How does a small helical protein hold on to a surface that is partly greasy and partly polar? On this target, a DUF4826 family protein from Aliikangiella, the site is largely helical and mixes methionine, isoleucine and tyrosine with charged and hydrogen-bonding side chains. A partner must cover the former without stranding the latter away from water.

The target sequence: MSQQAQAEALSQEEAEAKIKRWNQEEFVKIQKFCQSQGVQIKGLKQNMCQCLPPVIGVWYIQSATKGEDYWVISGDFPTDLANASVAKNAREALRYFSMSWQIKAANLEDALAEGKIQLNDKETQQKFAKDLVEKAEKLYVISHDEKLWAQVGLKLS

The starting minibinder: EIKDKFKISKKQIVRIFKRYAKLTAKSSGDDSSEAEKLIKKLARKFAKGKSVDEAIDVMFELLDELS

Backbone model:
């Protein structure tokens, strides 16, 4: 094996190790989040998961409660989960989370406008709502990127 | 709760739709007047007394027309 071929093999091995580390760290993060929501992860359906390290992970998890599966989103986005029934695939799950976050932001925006938020929390909640809208818009763009999803054959229905 | 269906008003749906219609029009280079036409179409469907769930479905159908 030439010196250049050895260097390329080591660089590829290093890149694969970084991806594996990211996946492990993200999995620990989603386990902690799910546990805080009363969901214990027992398994993953790997063929349902779609990850784009280091940006986003869309996980299909099987919980300790029989028949209760969930979509989980993580990465450079708020960690969140939803019943498996909300989406048939990872692409549709992203669209669902995009809408879910827009709704949460709209409810918070309305509460702020109606004066239902304590004044000492108002600035923090305004920033949270703005950030949530921005993240939801990014998810919408990702979920509608036909070039990205054509590579894995997933469609929006 | 993790099992809750969306709880949202029609006014909130219109606000969300406007965001996505403008975002879609900007990214695809479509005229913003086309997004305004779709917003008016959504408002007319709400006037026909559609449920919130139906309005969400209509929103996605209209956004797909922009793409």
């Amino acid at each position: 094996m030439s010196q250049q071929a050895q260097a390329e093999a080591l660089s590829q091995e290093e890149a694969e190790a970084k991806i594996k580390r990211w996946n492990q760290e993200e999995f620990v993060k989603i386990q902690k989040f799910c546990q805080s929501q009363g969901v214990q992860i027992k398994g993953l359906k790997q063929n349902m998961c779609q990850c784009l390290p280091p940006v986003i992970g869309v996980w299909y998890i099987q919980s300790a409660t029989k028949g209760e599966d969930y979509w989980v989103i993580s990465g450079d986005f708020p960690t969140d989960l939803a019943n498996a029934s909300v989406a048939k695939n990872a692409r549709e799950a992203l669209r669902y989370f995009s809408m879910s976050w827009q709704i949460k932001a709209a409810n918070l925006e309305d509460a702020l406008a109606e004066g239902k938020i304590q004044l000492n929390d108002k600035e923090t909640q305004q920033k949270f709502a703005k950030d949530l809208v921005e993240k939801a818009e990014k998810l919408y763009v990702i979920s509608h990127d036909e070039k990205l999803w054509a590579q894995v054959g997933l469609k929006l229905s | 709760e993790i099992k809750d269906k969306f709880k949202i008003s029609k006014k909130q749906i219109v606000r969300i739709f406007k965001r996505y219609a403008k975002l879609t029009a900007k990214s695809s280079g479509d005229d913003s007047s086309e997004a305004e036409k779709l917003i008016k179409k959504l408002a007319r469907k709400f006037a026909k007394g559609k449920s919130v769930d139906e309005a969400i479905d209509v929103m996605f159908e209209l956004l797909d027309e922009l793409s």

All structures and outcomes here come from computer modelling, so they are plausible predictions that no experiment has checked. Each variant is built on, and compared with, the best design so far, called the reference. The binder has 67 residues, so any higher residue number belongs to the target.

What does p.Arg19Tyr do in the binder's first helix? Arg19 hydrogen-bonds to the target's Gln102, forms a salt bridge with Glu109 and rests against Val133. The variant ranks worse, and the model cannot place it reliably. Losing a flexible cation beside an acidic surface is a likely cause.

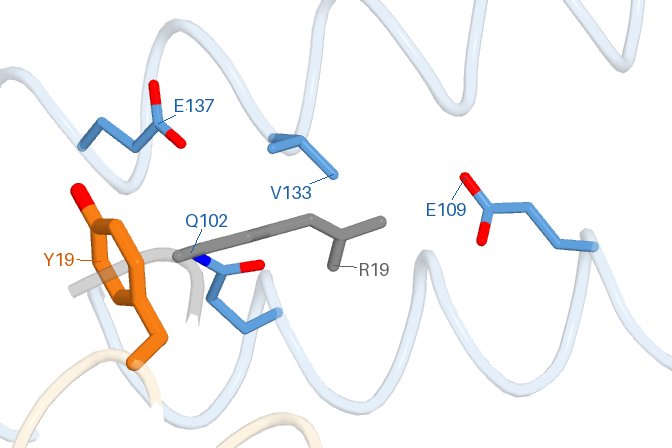
The site of p.Arg19Tyr, with the old side chain gray, the new one orange, and target Gln102, Glu109, Val133 and Glu137 blue. Here and below, any dashes link polar atoms that lie close in one sampled model; a bond that most other predictions lack is treated as absent in the text.

Can the same helix take p.Ile16Gln? Ile16 nestles against the target's Met99, Gln102 and Ile103. The modelled interface deteriorates sharply, and no trustworthy arrangement emerges. An amide probably suits this largely nonpolar patch poorly.

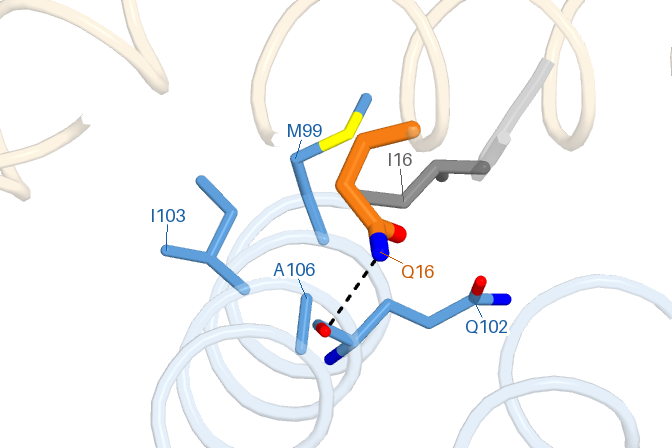
The substitution p.Ile16Gln beside target Met99, Gln102, Ile103 and Ala106.

How about p.Ile16Met, which offers that patch another hydrophobic side chain? It ranks worse, though less drastically than glutamine, and its placement is also uncertain. Isoleucine's compact, branched shape seems to matter along with its greasiness.

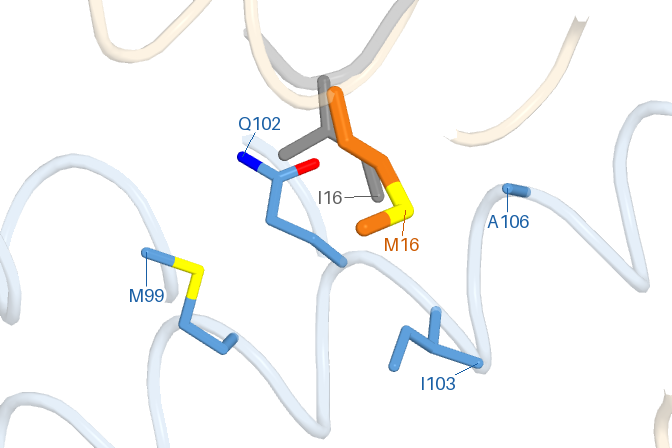
The substitution p.Ile16Met beside target Met99, Gln102, Ile103 and Ala106.

What follows from p.Phe6Ile, in the binder's opening loop, where the ring leans on the target's Ile103? The change is predicted to be neutral, and the reference stands. Ile6 only grazes Asn107, while binder Gln12 settles against Asp110. The ring appears dispensable here.

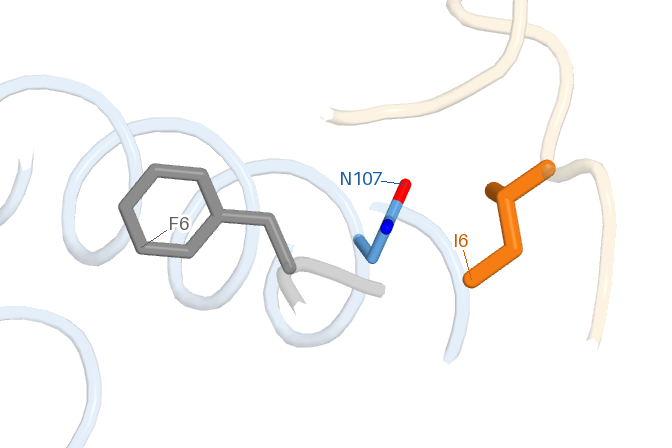
The substitution p.Phe6Ile near target Asn107, with the old binder superimposed on the new pose.

What happens with p.Tyr20Asp, in the first helix? Tyr20 hydrogen-bonds to the target's Ser98 and Gln102 and lies against Gln102, Glu137 and Tyr140. Computed binding goes down, with no dependable docking. Aspartate is probably too short to fill the space, and would bring negative charge near Glu137.

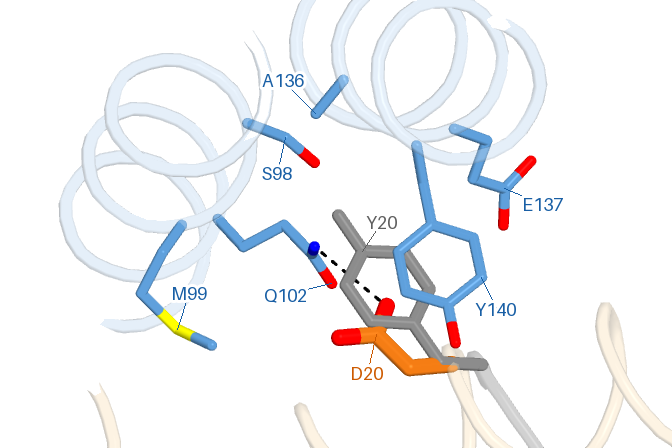
The substitution p.Tyr20Asp among target Ser98, Met99, Gln102, Glu137 and Tyr140.

And p.Phe60Asn, in the third helix, where the ring covers the target's Arg95 and Met99? The modelled interface improves, and this variant becomes the reference. Asn60 keeps both neighbours and hydrogen-bonds to Arg95 through its backbone. Binder Asp64 gains a salt bridge with Arg95, Thr24 meets Tyr140, and Gln12 touches Asp110. A smaller, polar residue may give Arg95 room to find these partners.

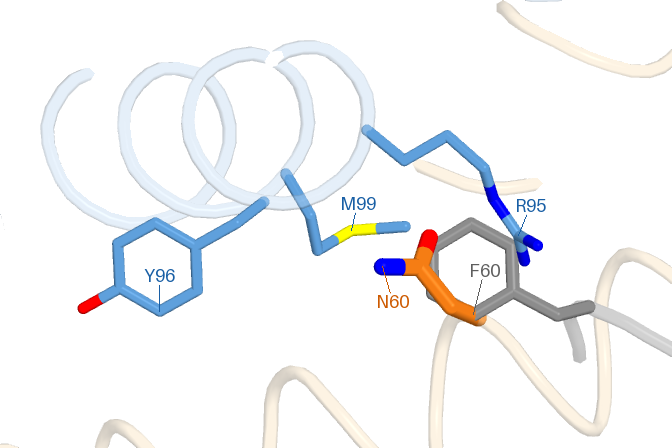
The substitution p.Phe60Asn beside target Arg95, Tyr96 and Met99.

What does the new reference make of p.Gln12Arg? In the first helix, Gln12 touches the target's Ala106 and Asp110 and hydrogen-bonds to Asn107 and Asp110. The variant ranks worse. Arg12 pairs with Glu109, but the binder shifts, its Arg15 loses Glu109 and Asp110, and its Ile16 leaves Ile103. The new arginine seems to compete for acids that already have a partner.

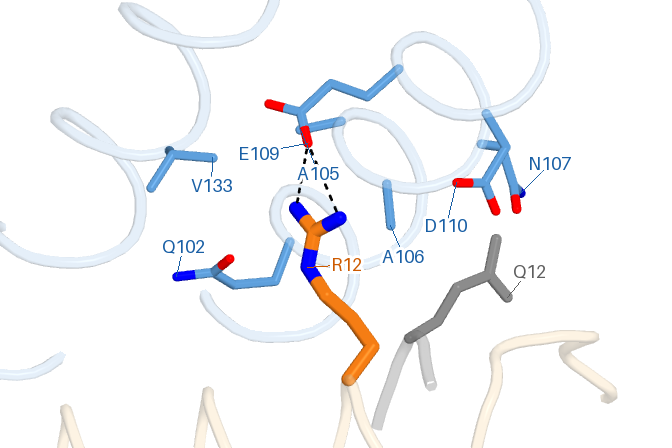
The substitution p.Gln12Arg near target Ala106, Asn107, Glu109 and Asp110.

Where does p.Arg19Lys lead, given arginine's contacts with target Gln102, Glu109 and Val133? The ranking is about the same, so Arg19 stays. Lys19 keeps the bond to Gln102 but pairs with Glu137 instead. Binder Tyr20 and Thr24 gain hydrogen bonds, while Ile16 loses Met99 and Leu23 loses Glu137. Gains and losses apparently cancel.

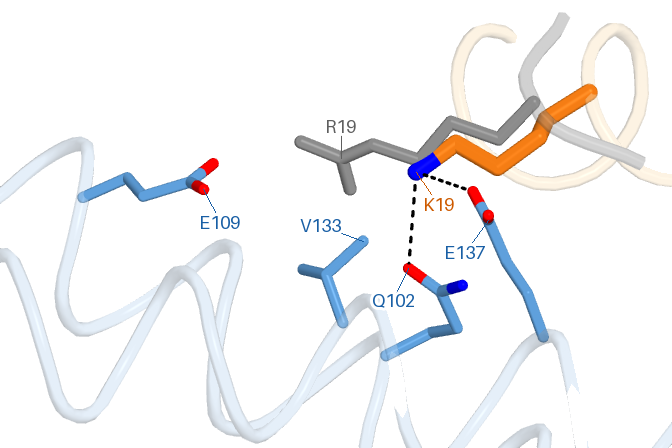
The substitution p.Arg19Lys among target Gln102, Glu109, Val133 and Glu137.

How does p.Tyr20Leu fare? In this reference, Tyr20 hydrogen-bonds to the side chain and backbone of the target's Ser98, and touches Met99, Gln102, Glu137 and Tyr140. The substitution is predicted to be deleterious. Leu20 retains only Gln102 and Tyr140, and the hydrogen bonds from binder Arg19 to Gln102 and from Asn60's backbone to Arg95 vanish. Hydrophobic bulk alone seems insufficient.

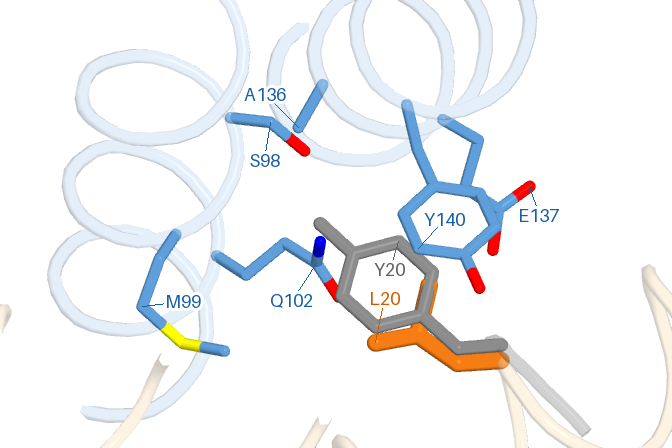
The substitution p.Tyr20Leu among target Ser98, Met99, Gln102, Glu137 and Tyr140.

What about p.Tyr20Phe, which keeps the ring and removes the hydroxyl that reaches the target's Ser98? Computed binding goes down steeply. Phe20 keeps most of tyrosine's neighbours but cannot hydrogen-bond to Ser98; binder Ile16 also loses Met99, and Asn60 its backbone bond to Arg95. This points to the hydroxyl as an anchor, though the contacts do not explain why phenylalanine fares worse than leucine.

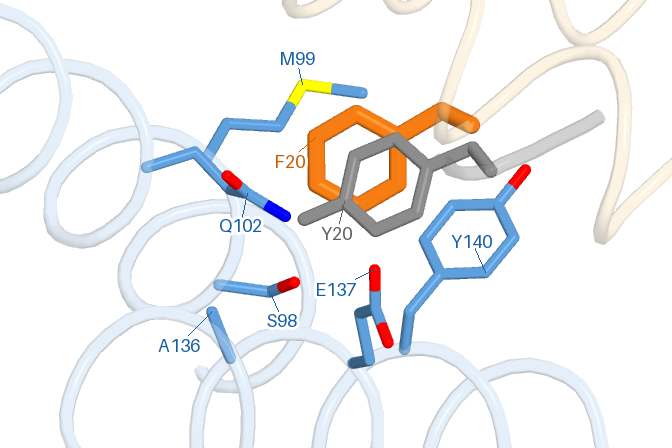
The substitution p.Tyr20Phe among target Ser98, Met99, Gln102, Glu137 and Tyr140.

Does p.Tyr20Trp, with a larger ring and its own hydrogen-bond donor, suit the space between the target's Ser98 and Tyr140? It ranks far worse, and the model settles on no convincing complex. The indole is probably too bulky, with its donor in a different place from the hydroxyl.

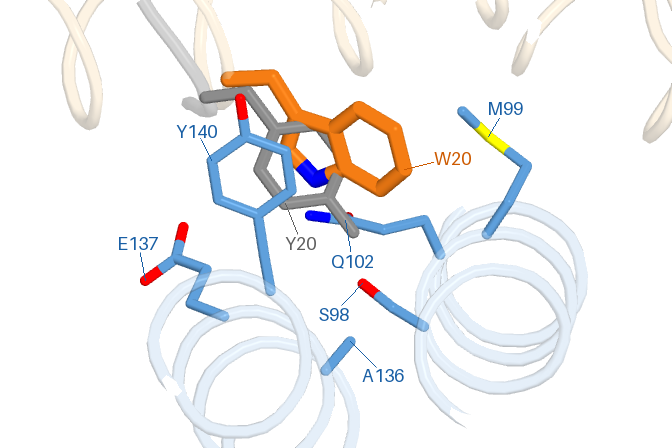
The substitution p.Tyr20Trp among target Ser98, Met99, Gln102, Glu137 and Tyr140.

What is the effect of p.Ile56Val, in the third helix? Ile56 sits against the target's Tyr96, Met99, Ser100 and Ile103. The modelled interface deteriorates. Val56 still reaches Tyr96 and Met99 but not Ser100 or Ile103, suggesting that the missing carbon helps fill this hollow.

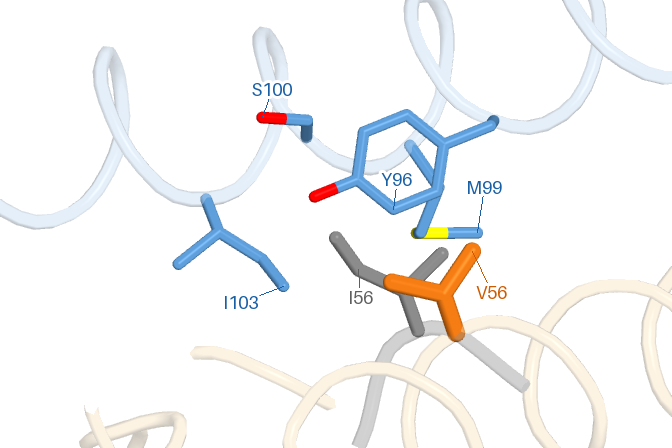
The substitution p.Ile56Val among target Tyr96, Met99, Ser100 and Ile103.

And p.Phe17Arg, at a first-helix position that merely brushes the target's Met99? It is predicted to be strongly deleterious, leaving the binder's placement in doubt. So slight a contact does not explain the drop; perhaps the ring supports the binder's own core, where a charge would be unwelcome.

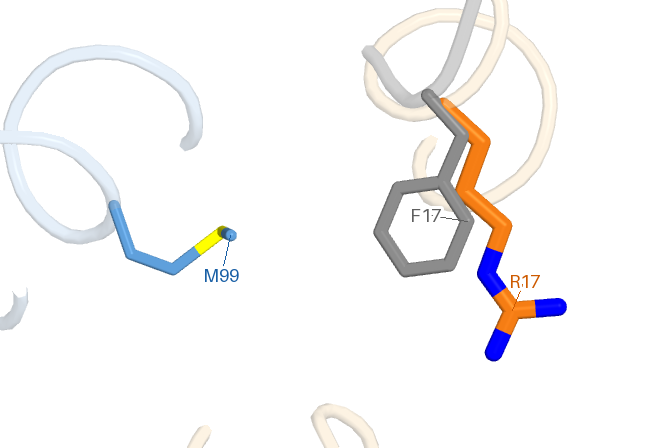
The substitution p.Phe17Arg near target Met99.

What comes of p.Arg15Trp? From the first helix, Arg15 forms salt bridges with the target's Glu109 and Asp110 and hydrogen-bonds to the backbone of Ala106. The variant ranks worse. Trp15 only skims Gln102, while binder Arg19 gives up its bond to Gln102 and picks up Glu137. New hydrogen bonds from binder Tyr20 and Thr24 apparently cannot make up for the lost charge pairing.

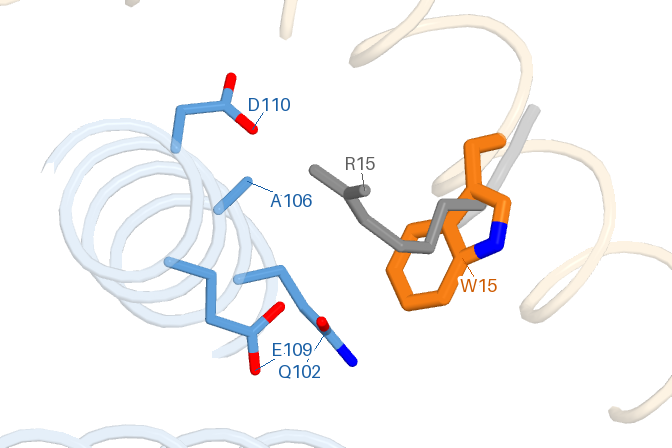
The substitution p.Arg15Trp near target Gln102, Ala106, Glu109 and Asp110.

What of p.Val52Lys, in the third helix, where valine has no lasting contact with the target? Computed binding goes up markedly, and this variant, which also carries Asn60, becomes the reference. Lys52 hydrogen-bonds to the target's Ser100, while binder Gln12 eases off Asp110 but keeps its hydrogen bond. Lysine's reach plausibly extends the interface, although that bond alone hardly accounts for so large a gain.

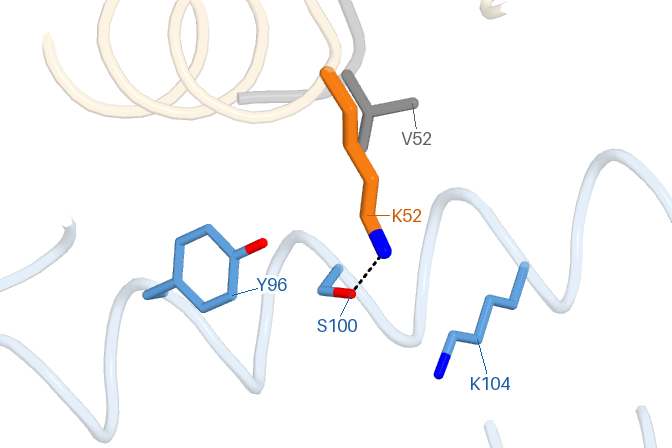
The substitution p.Val52Lys near target Tyr96, Ser100 and Lys104.

How does p.Gln12Arg behave with Lys52 present? Gln12 still touches the target's Ala106 and hydrogen-bonds to Asn107 and Asp110. The modelled interface deteriorates severely. Arg12 pairs with both Glu109 and Asp110, but the binder moves and its Arg15 loses those acids and the Ala106 backbone. Again the arginines seem to compete.

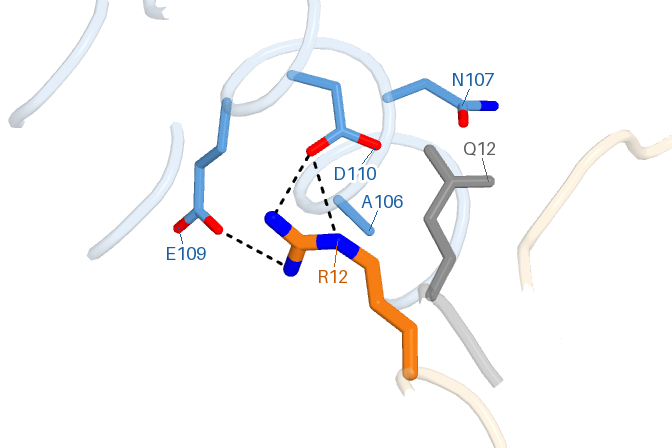
The substitution p.Gln12Arg near target Ala106, Asn107, Glu109 and Asp110.

And how does p.Arg19Lys behave in this reference, where Arg19 still meets the target's Gln102, Glu109 and Val133? It ranks far worse. As before, Lys19 turns to Glu137 and binder Ile16 loses Met99; now binder Phe6 also leaves Ile103, and Arg15 loses the Ala106 backbone. Those losses may tip the balance, though their link to Lys52 is unclear. A substitution that is neutral in one background need not be so in another.

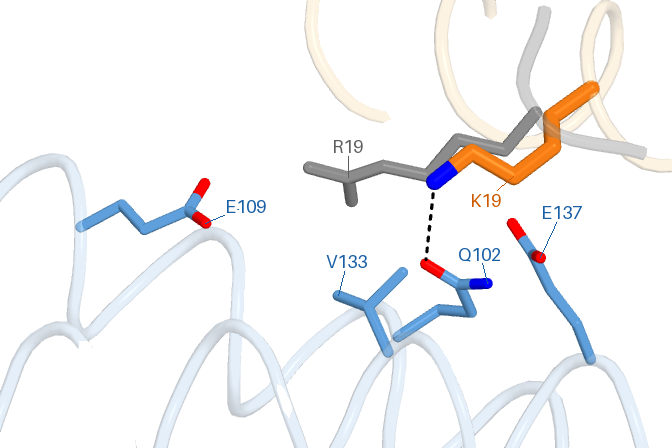
The substitution p.Arg19Lys among target Gln102, Glu109, Val133 and Glu137.

The best design overall is therefore p.Val52Lys/p.Phe60Asn, which ranks far better than the start and has a confidently predicted interface.

Its sequence: EIKDKFKISKKQIVRIFKRYAKLTAKSSGDDSSEAEKLIKKLARKFAKGKSKDEAIDVMNELLDELS

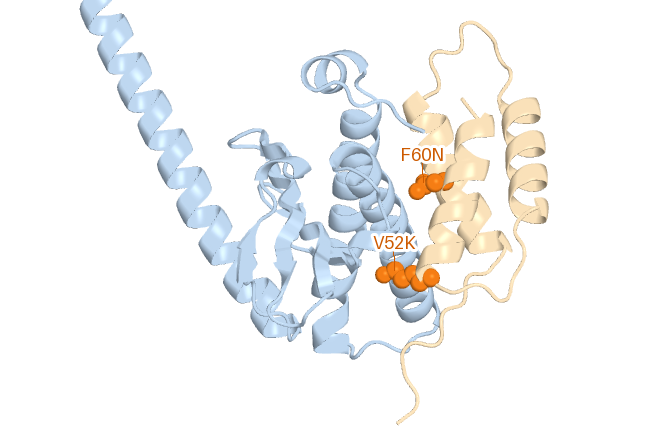
The whole final complex, with the target pale blue, the binder pale orange, and the substituted side chains Lys52 and Asn60 as orange spheres.

What, then, does this target want? The predictions favor a snug hydrophobic centre, with binder Ile16 and Ile56 over the target's Met99 and Ile103, and Tyr20 lying against Tyr140 while its hydroxyl reaches Ser98. At the acidic edge, they favor Arg15 and Arg19 facing the target's Glu109 and Asp110, with neutral Gln12 hydrogen-bonding alongside. On the third helix, they favor long, polar Lys52 reaching target Ser100, and small, polar Asn60 beside target Arg95, which can then pair with binder Asp64.

They disfavor a polar or unbranched residue at binder position 16, a shorter one at 56, and every tested replacement for Tyr20. Also best avoided are arginine at 12 or 17, aromatic rings in place of the arginines at 15 and 19, and lysine at 19 once Lys52 is present.